Target, a WH2 domain-containing protein from Agaricomycetes: MPSKLAFLQALIIELGLYTSMPSLPNSLRAAKAVLKSQVFLNVRDYLAVRQQGVDALREVMHPSRSALMREIRGGKKAPRKTVKDRGLDVLLVTCYR

Starting binder, an 84-residue minibinder: MSEFEEFVEEMKEQIIKEFERFMKSVENLSKDDKTNLFYGYFTLNAAYLRFLLEENGFSEKEIKKVLKKAEKDFERYLKREKKQ

Backbone model:
């Protein structure tokens, strides 16, 4: 059972990416690729803004991975090593098992 | 009500409110696909709530208790809405 896949699919939908896609990604690899290539979003911003909807979420997204990493580096916390080791999709949502 | 309990209740209310929007956005999918996404959404929010509580310095004991209660409350709400 693809709880991990369904998890990432739900996130893709919530971030408004599904409306610009022909179909939801049907594998973990495809779902991760969509998120890693299109979403540069600090977890704290996601938390603060998600209830306002997809338009608000898009406004707090960064234009690039570099821009996101600059923000994270400037406001570092102890868990940064774990987040960095897992890539940008971990920054959006913590490790789910 | 403590600051912790208020925070948790606010998060639970937001999760339920957003659930209706989430399910509407995928209403065109088959019933089986919507059921899988329903559980995916719940799982996303449970992991999210855990992460948020950890980042705010709550203990594992407090977090475990809150997540167990939130799971029960969410399941009761969903049974009322879905009748399944």
């Amino acid at each position: 059972m693809p709880s991990k896949l369904a998890f990432l699919q739900a996130l893709i939908i919530e971030l408004g990416l599904y409306t610009s896609m022909p179909s939801l990604p049907n594998s973990l690899r495809a779902a991760k690729a969509v998120l890693k290539s299109q979403v540069f979003l600090n977890v704290r911003d996601y938390l603060a803004v998600r209830q306002q909807g997809v338009d608000a979420l898009r406004e707090v997204m960064h234009p690039s991975r570099s821009a996101l990493m600059r923000e994270i580096r400037g406001g570092k916390k102890a868990p940064r090593k774990t987040v960095k080791d897992r890539g940008l999709d971990v920054l959006l949502v913590t490790c789910y098992r | 009500m403590s600051e912790f309990e208020e925070f948790v209740e606010e998060m639970k209310e937001q999760i339920i409110k957003e659930f209706e929007r989430f399910m509407k956005s995928v209403e065109n999918l088959s019933k089986d696909d919507k059921t899988n996404l329903f559980y995916g959404y719940f799982t996303l929010n449970a992991a999210y709530l855990r992460f948020l509580l950890e980042e705010n310095g709550f203990s594992e004991k407090e977090i475990k208790k809150v997540l167990k209660k939130a799971e029960k409350d969410f399941e009761r709400y969903l049974k009322r809405e879905k009748k399944q």

The site on the target is mostly helical. It includes a largely nonpolar stretch (Ala6, Phe7, Ala10, Leu11 and Ile13), a second group (Tyr46, Leu47, Ala48, Arg50 and Gln51), and Glu14 and Arg86. All structures and binding effects described here are computed from models, not measured. Each variant is compared with the parent, the best design so far, which is initially the starting binder.

## Leu37→Ile and Gly40→Leu

Leu37→Ile and Gly40→Leu both fall in the binder's second helix. The starting binder cannot be placed reliably on the target, so neither old residue has known contacts. Together, the substitutions make for a worse predicted binder. The variant's placement is also uncertain, leaving no contacts to explain the result.

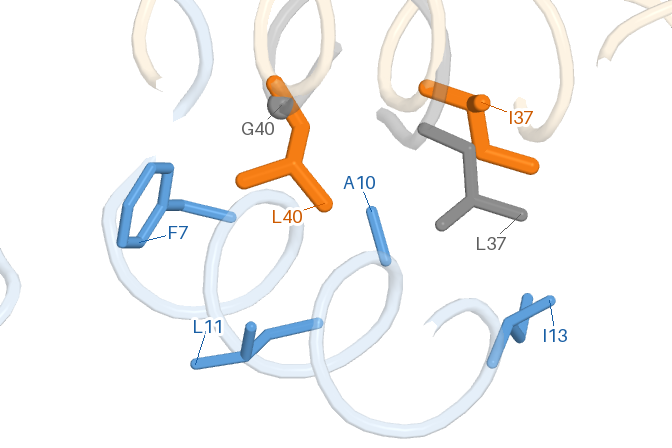
Leu37→Ile and Gly40→Leu near target Phe7, Ala10, Leu11 and Ile13, with the old binder laid onto the new pose, old side chains gray, new ones orange and target residues blue. These views use one predicted model apiece and draw its polar contacts as dashes; only those that persist from model to model count as bonds in the text.

## Glu18→Phe and Asn45→Trp

Glu18→Phe in the first helix and Asn45→Trp in the second replace polar residues, again without known partners, with aromatic ones. The binding outlook is likely negative. No dependable binding position emerges, so the cause is unclear, and the starting binder remains the parent.

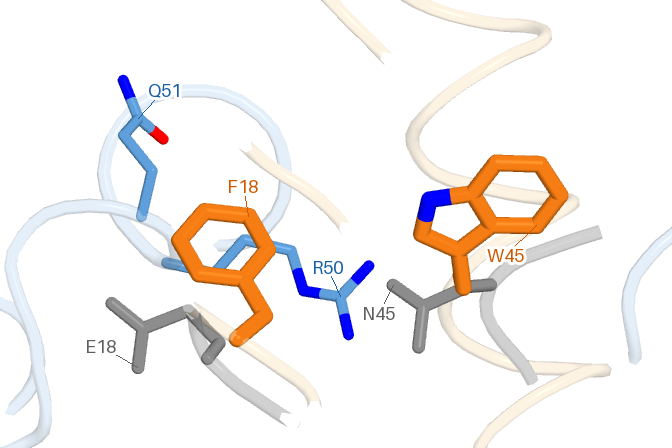
Glu18→Phe and Asn45→Trp, with target Arg50 and Gln51.

## Glu18→Ser and Tyr48→Trp

Glu18→Ser shortens a first-helix side chain, while Tyr48→Trp enlarges a ring on the second helix. Neither old residue has established contacts. Given both, the binder is predicted to bind better.

A defined interface now appears. Ser18 hydrogen-bonds to target Gln51, while Trp48 lies against target Leu47, Arg50 and Gln51 and hydrogen-bonds to the Leu47 backbone. Tryptophan plausibly suits this spot by combining a broad face with a hydrogen-bond donor, although the two substitutions cannot be credited separately. This variant becomes the parent.

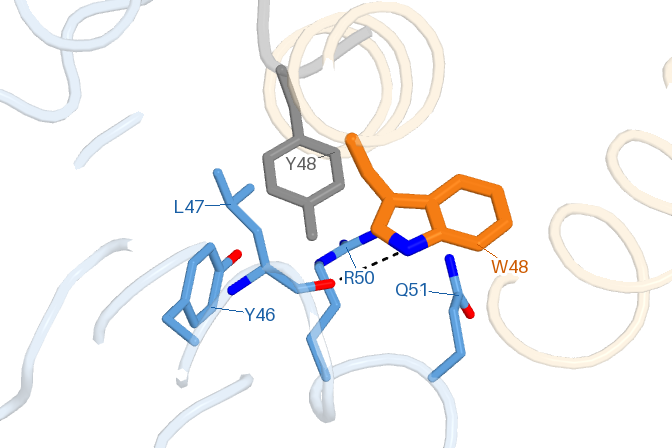
Tyr48→Trp, with target Tyr46, Leu47, Arg50 and Gln51.

## Val26→Ala

Val26, in the binder's first helix, rests against target Ile13. If we introduce Val26→Ala, we expect looser binding. Alanine only grazes Ile13, and a new contact between binder Leu29 and target Tyr18 apparently fails to compensate. Valine's branches probably supply useful nonpolar cover, and it stays.

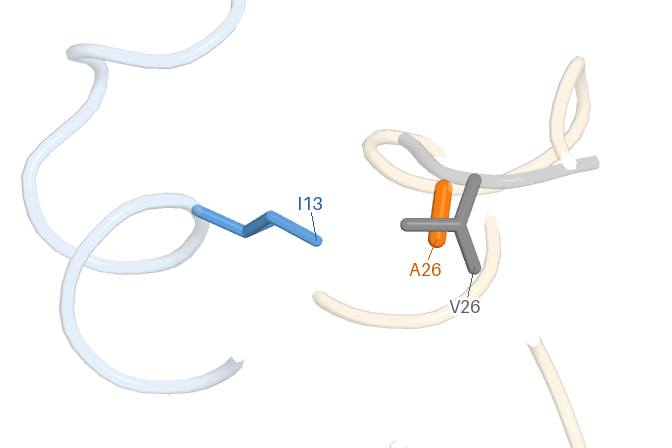
Val26→Ala, with target Ile13.

## Gly40→Ile

Binder Gly40 makes only glancing contact with target Ala6, Phe7 and Ala10. Against the target, Gly40→Ile makes for a far worse predicted binder. The model can no longer place the binder reliably. The helices probably approach too closely here to admit a branched side chain, so the substitution is dropped.

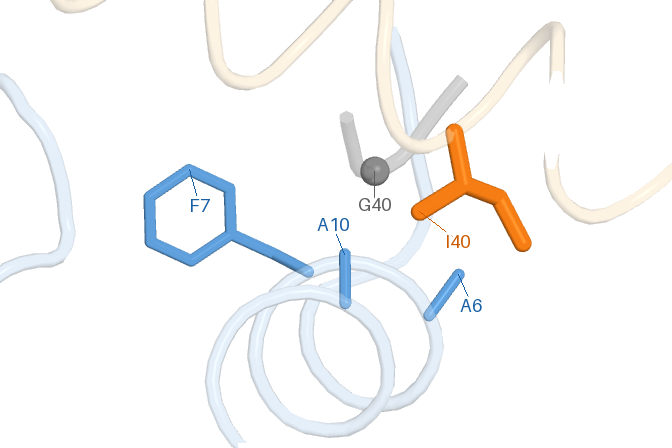
Gly40→Ile, with target Ala6, Phe7 and Ala10.

## Phe22→Tyr and Gly40→Glu

Phe22→Tyr adds a hydroxyl to a first-helix ring that covers target Ala10 and Ile13. Gly40→Glu puts a charge beside target Ala6, Phe7 and Ala10. The predicted outlook is strongly negative, and the defined binding position is lost. Burying polar groups against a nonpolar surface is costly, so either substitution could contribute. Neither is kept.

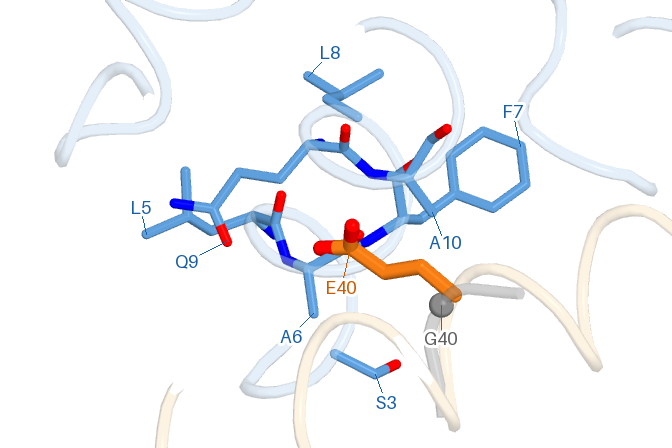
Gly40→Glu, with the variant laid onto the earlier design's pose beside the target's stretch from Leu5 to Ala10 and Ser3.

## Gly40→Tyr and Arg50→Trp

Gly40→Tyr places a ring where the binder skims target Ala6, Phe7 and Ala10. Arg50→Trp removes a second-helix positive charge lying near the like charge of target Arg86. With both, the binder will likely bind far worse. Its placement becomes uncertain, and the parent stands. Crowding at position 40 may mask any relief of repulsion, so the effect of Trp50 alone is unknown.

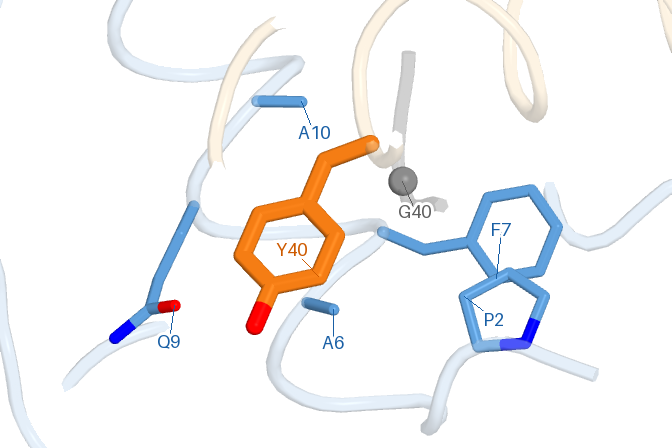
Gly40→Tyr, with target Pro2, Ala6, Phe7, Gln9 and Ala10.

## Phe22→Gln

Binder Phe22 lies against target Ala10 and Ile13. If we introduce Phe22→Gln, the model predicts looser binding. Glutamine leaves that patch and merely brushes target Glu14 and Arg50. Binder Tyr41 picks up target Ala10, but binder Asn45 loses a hydrogen bond to target Gln51. A polar amide seems a poor replacement for the hydrophobic ring, which is retained.

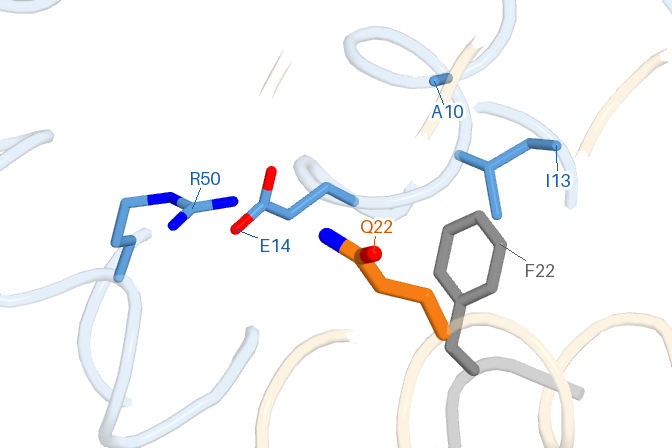
Phe22→Gln, with target Ala10, Ile13, Glu14 and Arg50.

## Gly40→Leu

Gly40→Leu now appears alone, at the binder's light contact with target Ala6, Phe7 and Ala10. It makes for a much worse predicted binder, with no reliable placement, and is discarded. Leucine favors helices and branches farther from the backbone than isoleucine, so their shared result points to bulk as the problem.

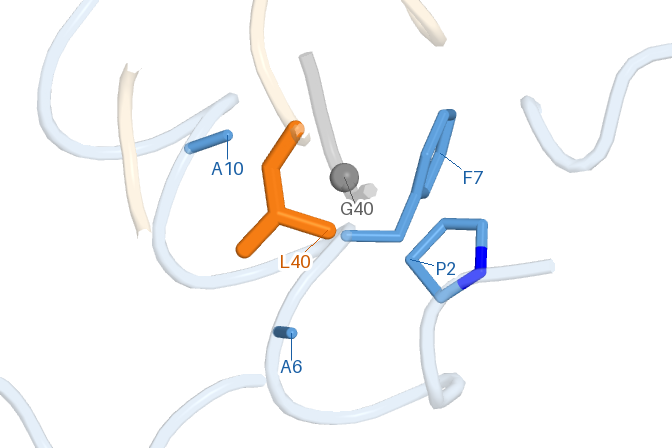
Gly40→Leu, with target Pro2, Ala6, Phe7 and Ala10.

## Gly40→Ala

Gly40→Ala adds a methyl group facing the same target residues, Ala6, Phe7 and Ala10. The binding outlook is likely positive. Ala40 sits against target Ala6, binder Tyr41 meets target Glu14, and binder Glu54 forms a salt bridge with target Arg86.

A methyl probably fills a gap too shallow for the larger side chains, and alanine also stabilizes helices better than glycine. This variant becomes the parent.

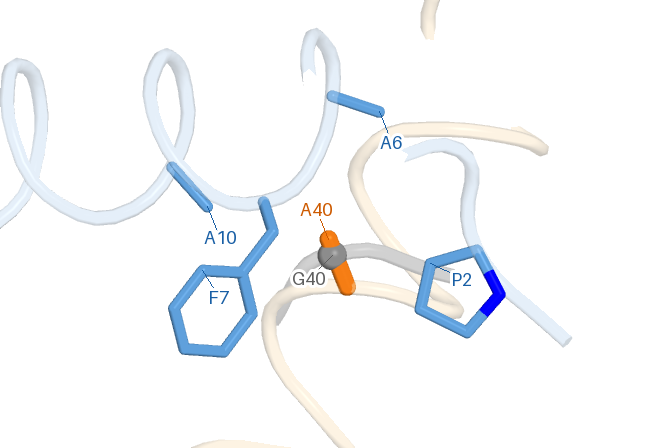
Gly40→Ala, with target Pro2, Ala6, Phe7 and Ala10.

## Leu44→Ile

One turn along the binder's second helix, Leu44 contacts target Phe7, Ala10, Leu11 and Tyr46. Given Leu44→Ile, the binder is expected to bind better.

Isoleucine gives up Tyr46 but keeps the others. Elsewhere, binder Gln14, Tyr41 and Phe51 gain contacts with target Gln51, Ala10 and Thr82, respectively. Because the two side chains are isomers, the gain probably comes from shape, which may let the helices settle together more closely. Ile44 is carried forward.

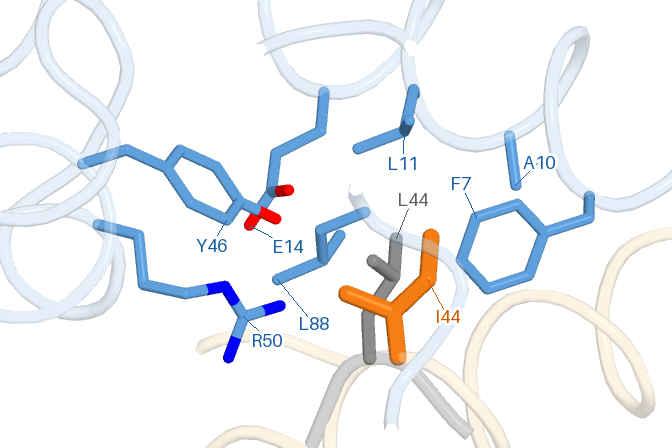
Leu44→Ile, with target Phe7, Ala10, Leu11, Glu14, Tyr46, Arg50 and Leu88.

## Phe22→Met and Phe51→Tyr

Binder Phe22 covers target Ala10 and Ile13, while Phe51, on the second helix, meets target Leu47 and Thr82. If we introduce Phe22→Met and Phe51→Tyr, we expect much looser binding.

Met22 keeps both partners, but Tyr51 retains only Leu47. Binder Tyr41 also loses its contact with target Ala10 and a hydrogen bond to target Glu14. Methionine's flexibility or tyrosine's hydroxyl may unsettle the fit, but the pair cannot tell us which. Both are dropped.

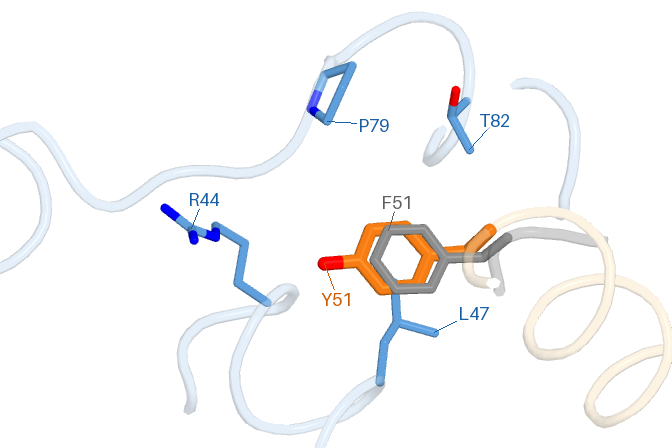
Phe51→Tyr, with target Arg44, Leu47, Pro79 and Thr82.

## Ala47→Ile and Phe51→Trp

Ala47→Ile and Phe51→Trp enlarge neighbors on the binder's second helix. Ala47 touches target Arg86, and Phe51 touches target Leu47 and Thr82. Together, the substitutions make for a better predicted binder.

Ile47 reaches target Phe7 as well as Arg86, and Trp51 keeps target Leu47 while exchanging Thr82 for Ala48. Target Gln51 loses its contact with binder Gln14 and its hydrogen bonds to binder Ser18 and Arg21. The added nonpolar surface apparently outweighs these losses, though each substitution's share is unknown. Both enter the parent.

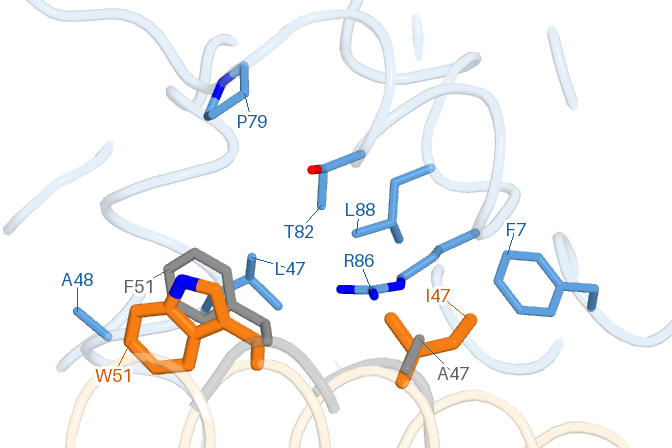
Phe51→Trp and Ala47→Ile, with target Phe7, Leu47, Ala48, Pro79, Thr82, Arg86 and Leu88.

## Ile15→Val

Ile15, in the binder's first helix, has no consistent contact with the target. The outlook for Ile15→Val is likely neutral. Valine just brushes target Gln51, probably too lightly to matter, and the parent is unchanged.

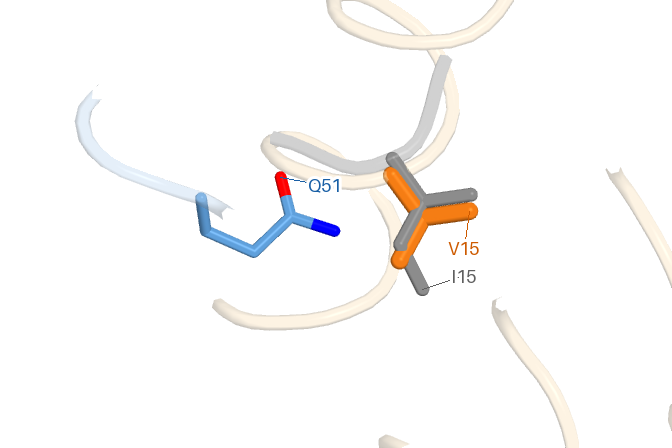
Ile15→Val, with target Gln51.

## Gln14→Tyr and Ile44→Glu

Binder Gln14, in the first helix, grazes target Gln51, while Ile44 nestles among target Phe7, Ala10 and Leu11. Given Gln14→Tyr and Ile44→Glu, the binder will likely bind far worse.

Tyr14 lies against target Gln51 and hydrogen-bonds to the target's Arg50 backbone. Glu44 still touches Phe7 and Ala10 and hydrogen-bonds to the Leu11 backbone, but sits near the like charge of target Glu14. Binder Thr43 loses target Phe7. A buried, repelled carboxylate is the likelier culprit, although it is not tested alone. Neither substitution is kept.

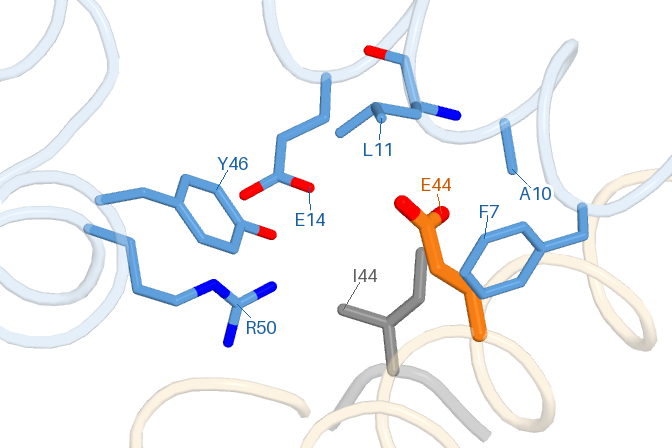
Ile44→Glu, with target Phe7, Ala10, Leu11, Glu14, Tyr46 and Arg50.

## Ser25→Ala

Ser25, in the binder's first helix, lightly touches target Ile13 and Tyr18. If we introduce Ser25→Ala, predicted binding holds about steady. Alanine makes the same slight contacts, and binder Tyr41 gains one with target Glu14. The hydroxyl seems to contribute little, and the parent stands.

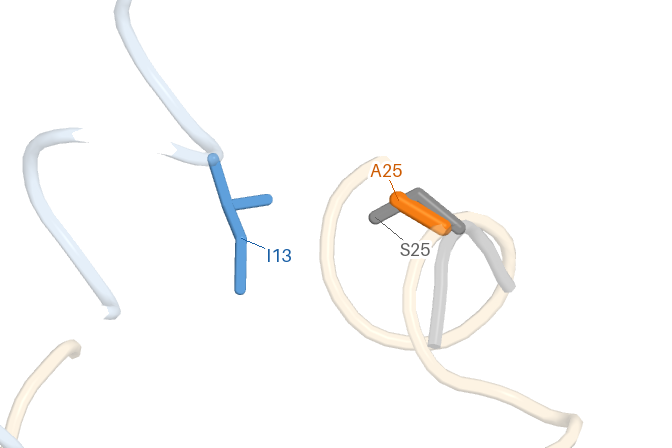
Ser25→Ala, with target Ile13.

## Lys12→Arg

Lys12, also in the binder's first helix, has no regular partner on the target. Lys12→Arg makes for an essentially unchanged predicted binder. Arginine preserves the charge and likewise finds no partner, which probably explains the result. Lysine stays.

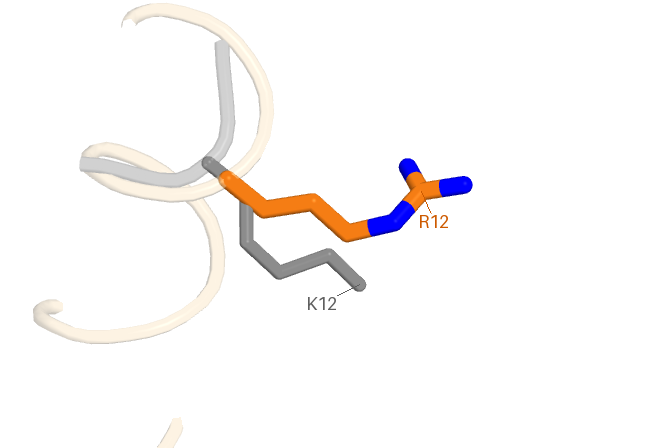
Lys12→Arg, with no target residue close enough to be drawn.

## Leu37→Met and Trp48→Phe

Binder Leu37 contacts target Gln9, Ala10 and Ile13. Binder Trp48 covers target Leu47, Arg50 and Gln51 and hydrogen-bonds to the Leu47 backbone. For Leu37→Met with Trp48→Phe, the predicted outlook is strongly negative.

Met37 keeps leucine's partners and adds target Ala6. Phe48 keeps tryptophan's neighbors but cannot donate the hydrogen bond. Binder Ser18 and Arg21 regain their bonds to target Gln51, and binder Tyr41 meets target Glu14, without making up the difference. Losing the indole is a plausible cause, though methionine may share the responsibility. Both substitutions are dropped.

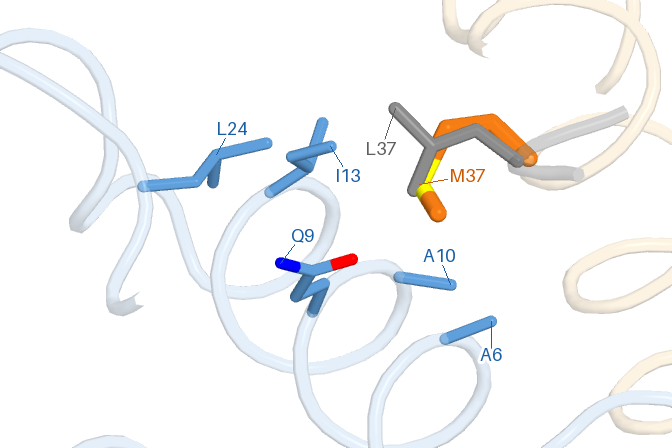
Leu37→Met, with target Ala6, Gln9, Ala10, Ile13 and Leu24.

## What the target wants from a binder

The best design carries Glu18→Ser, Gly40→Ala, Leu44→Ile, Ala47→Ile, Tyr48→Trp and Phe51→Trp. It is predicted to bind far better than the starting binder, and its interface is modelled with confidence.

Final binder: MSEFEEFVEEMKEQIIKSFERFMKSVENLSKDDKTNLFYAYFTINAIWLRWLLEENGFSEKEIKKVLKKAEKDFERYLKREKKQ

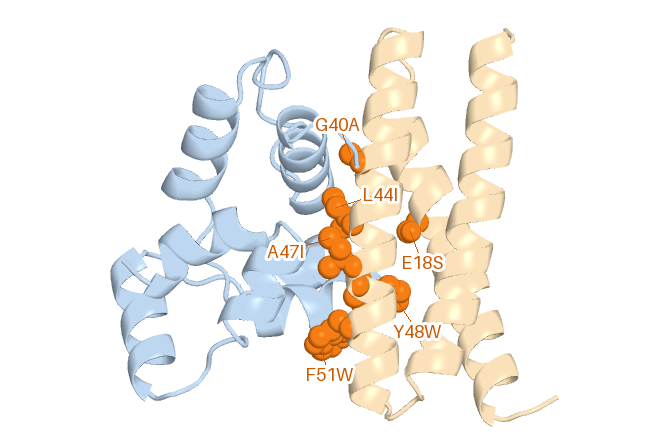
The final complex, with the target pale blue, the binder pale orange and side chains that differ from the start as orange spheres.

The predictions favor closely fitted nonpolar side chains along the target's Ala6 to Ile13 stretch. Binder Phe22, Val26 and Leu37 cover Ile13, position 40 takes a small alanine against Ala6, and position 44 prefers isoleucine to leucine among Phe7, Ala10 and Leu11. Binder Tyr39 and Thr43 extend the interface to target Pro2, with Tyr39 also hydrogen-bonding to the target's Met1 backbone.

Around target Leu47, the favored design presents large aromatic faces: Trp48, with its backbone hydrogen bond, and Trp51. Beside them, binder Ile47 spans target Phe7 and Arg86, and binder Asn45 hydrogen-bonds to target Arg50. The choices at binder positions 47, 48 and 51 rest on paired substitutions and are individually less certain. Binder Arg50 still lies near target Arg86, a possible repulsion that remains unresolved.

The predictions argue against anything bulkier than alanine at binder position 40, a polar amide at 22, a shorter side chain at 26 and, more tentatively, a negative charge at 44 or removal of the indole at 48. Conservative changes at 12, 15 and 25 make little difference. In these models, hydrophobic fit appears to matter more than extra hydrogen bonds around target Gln51.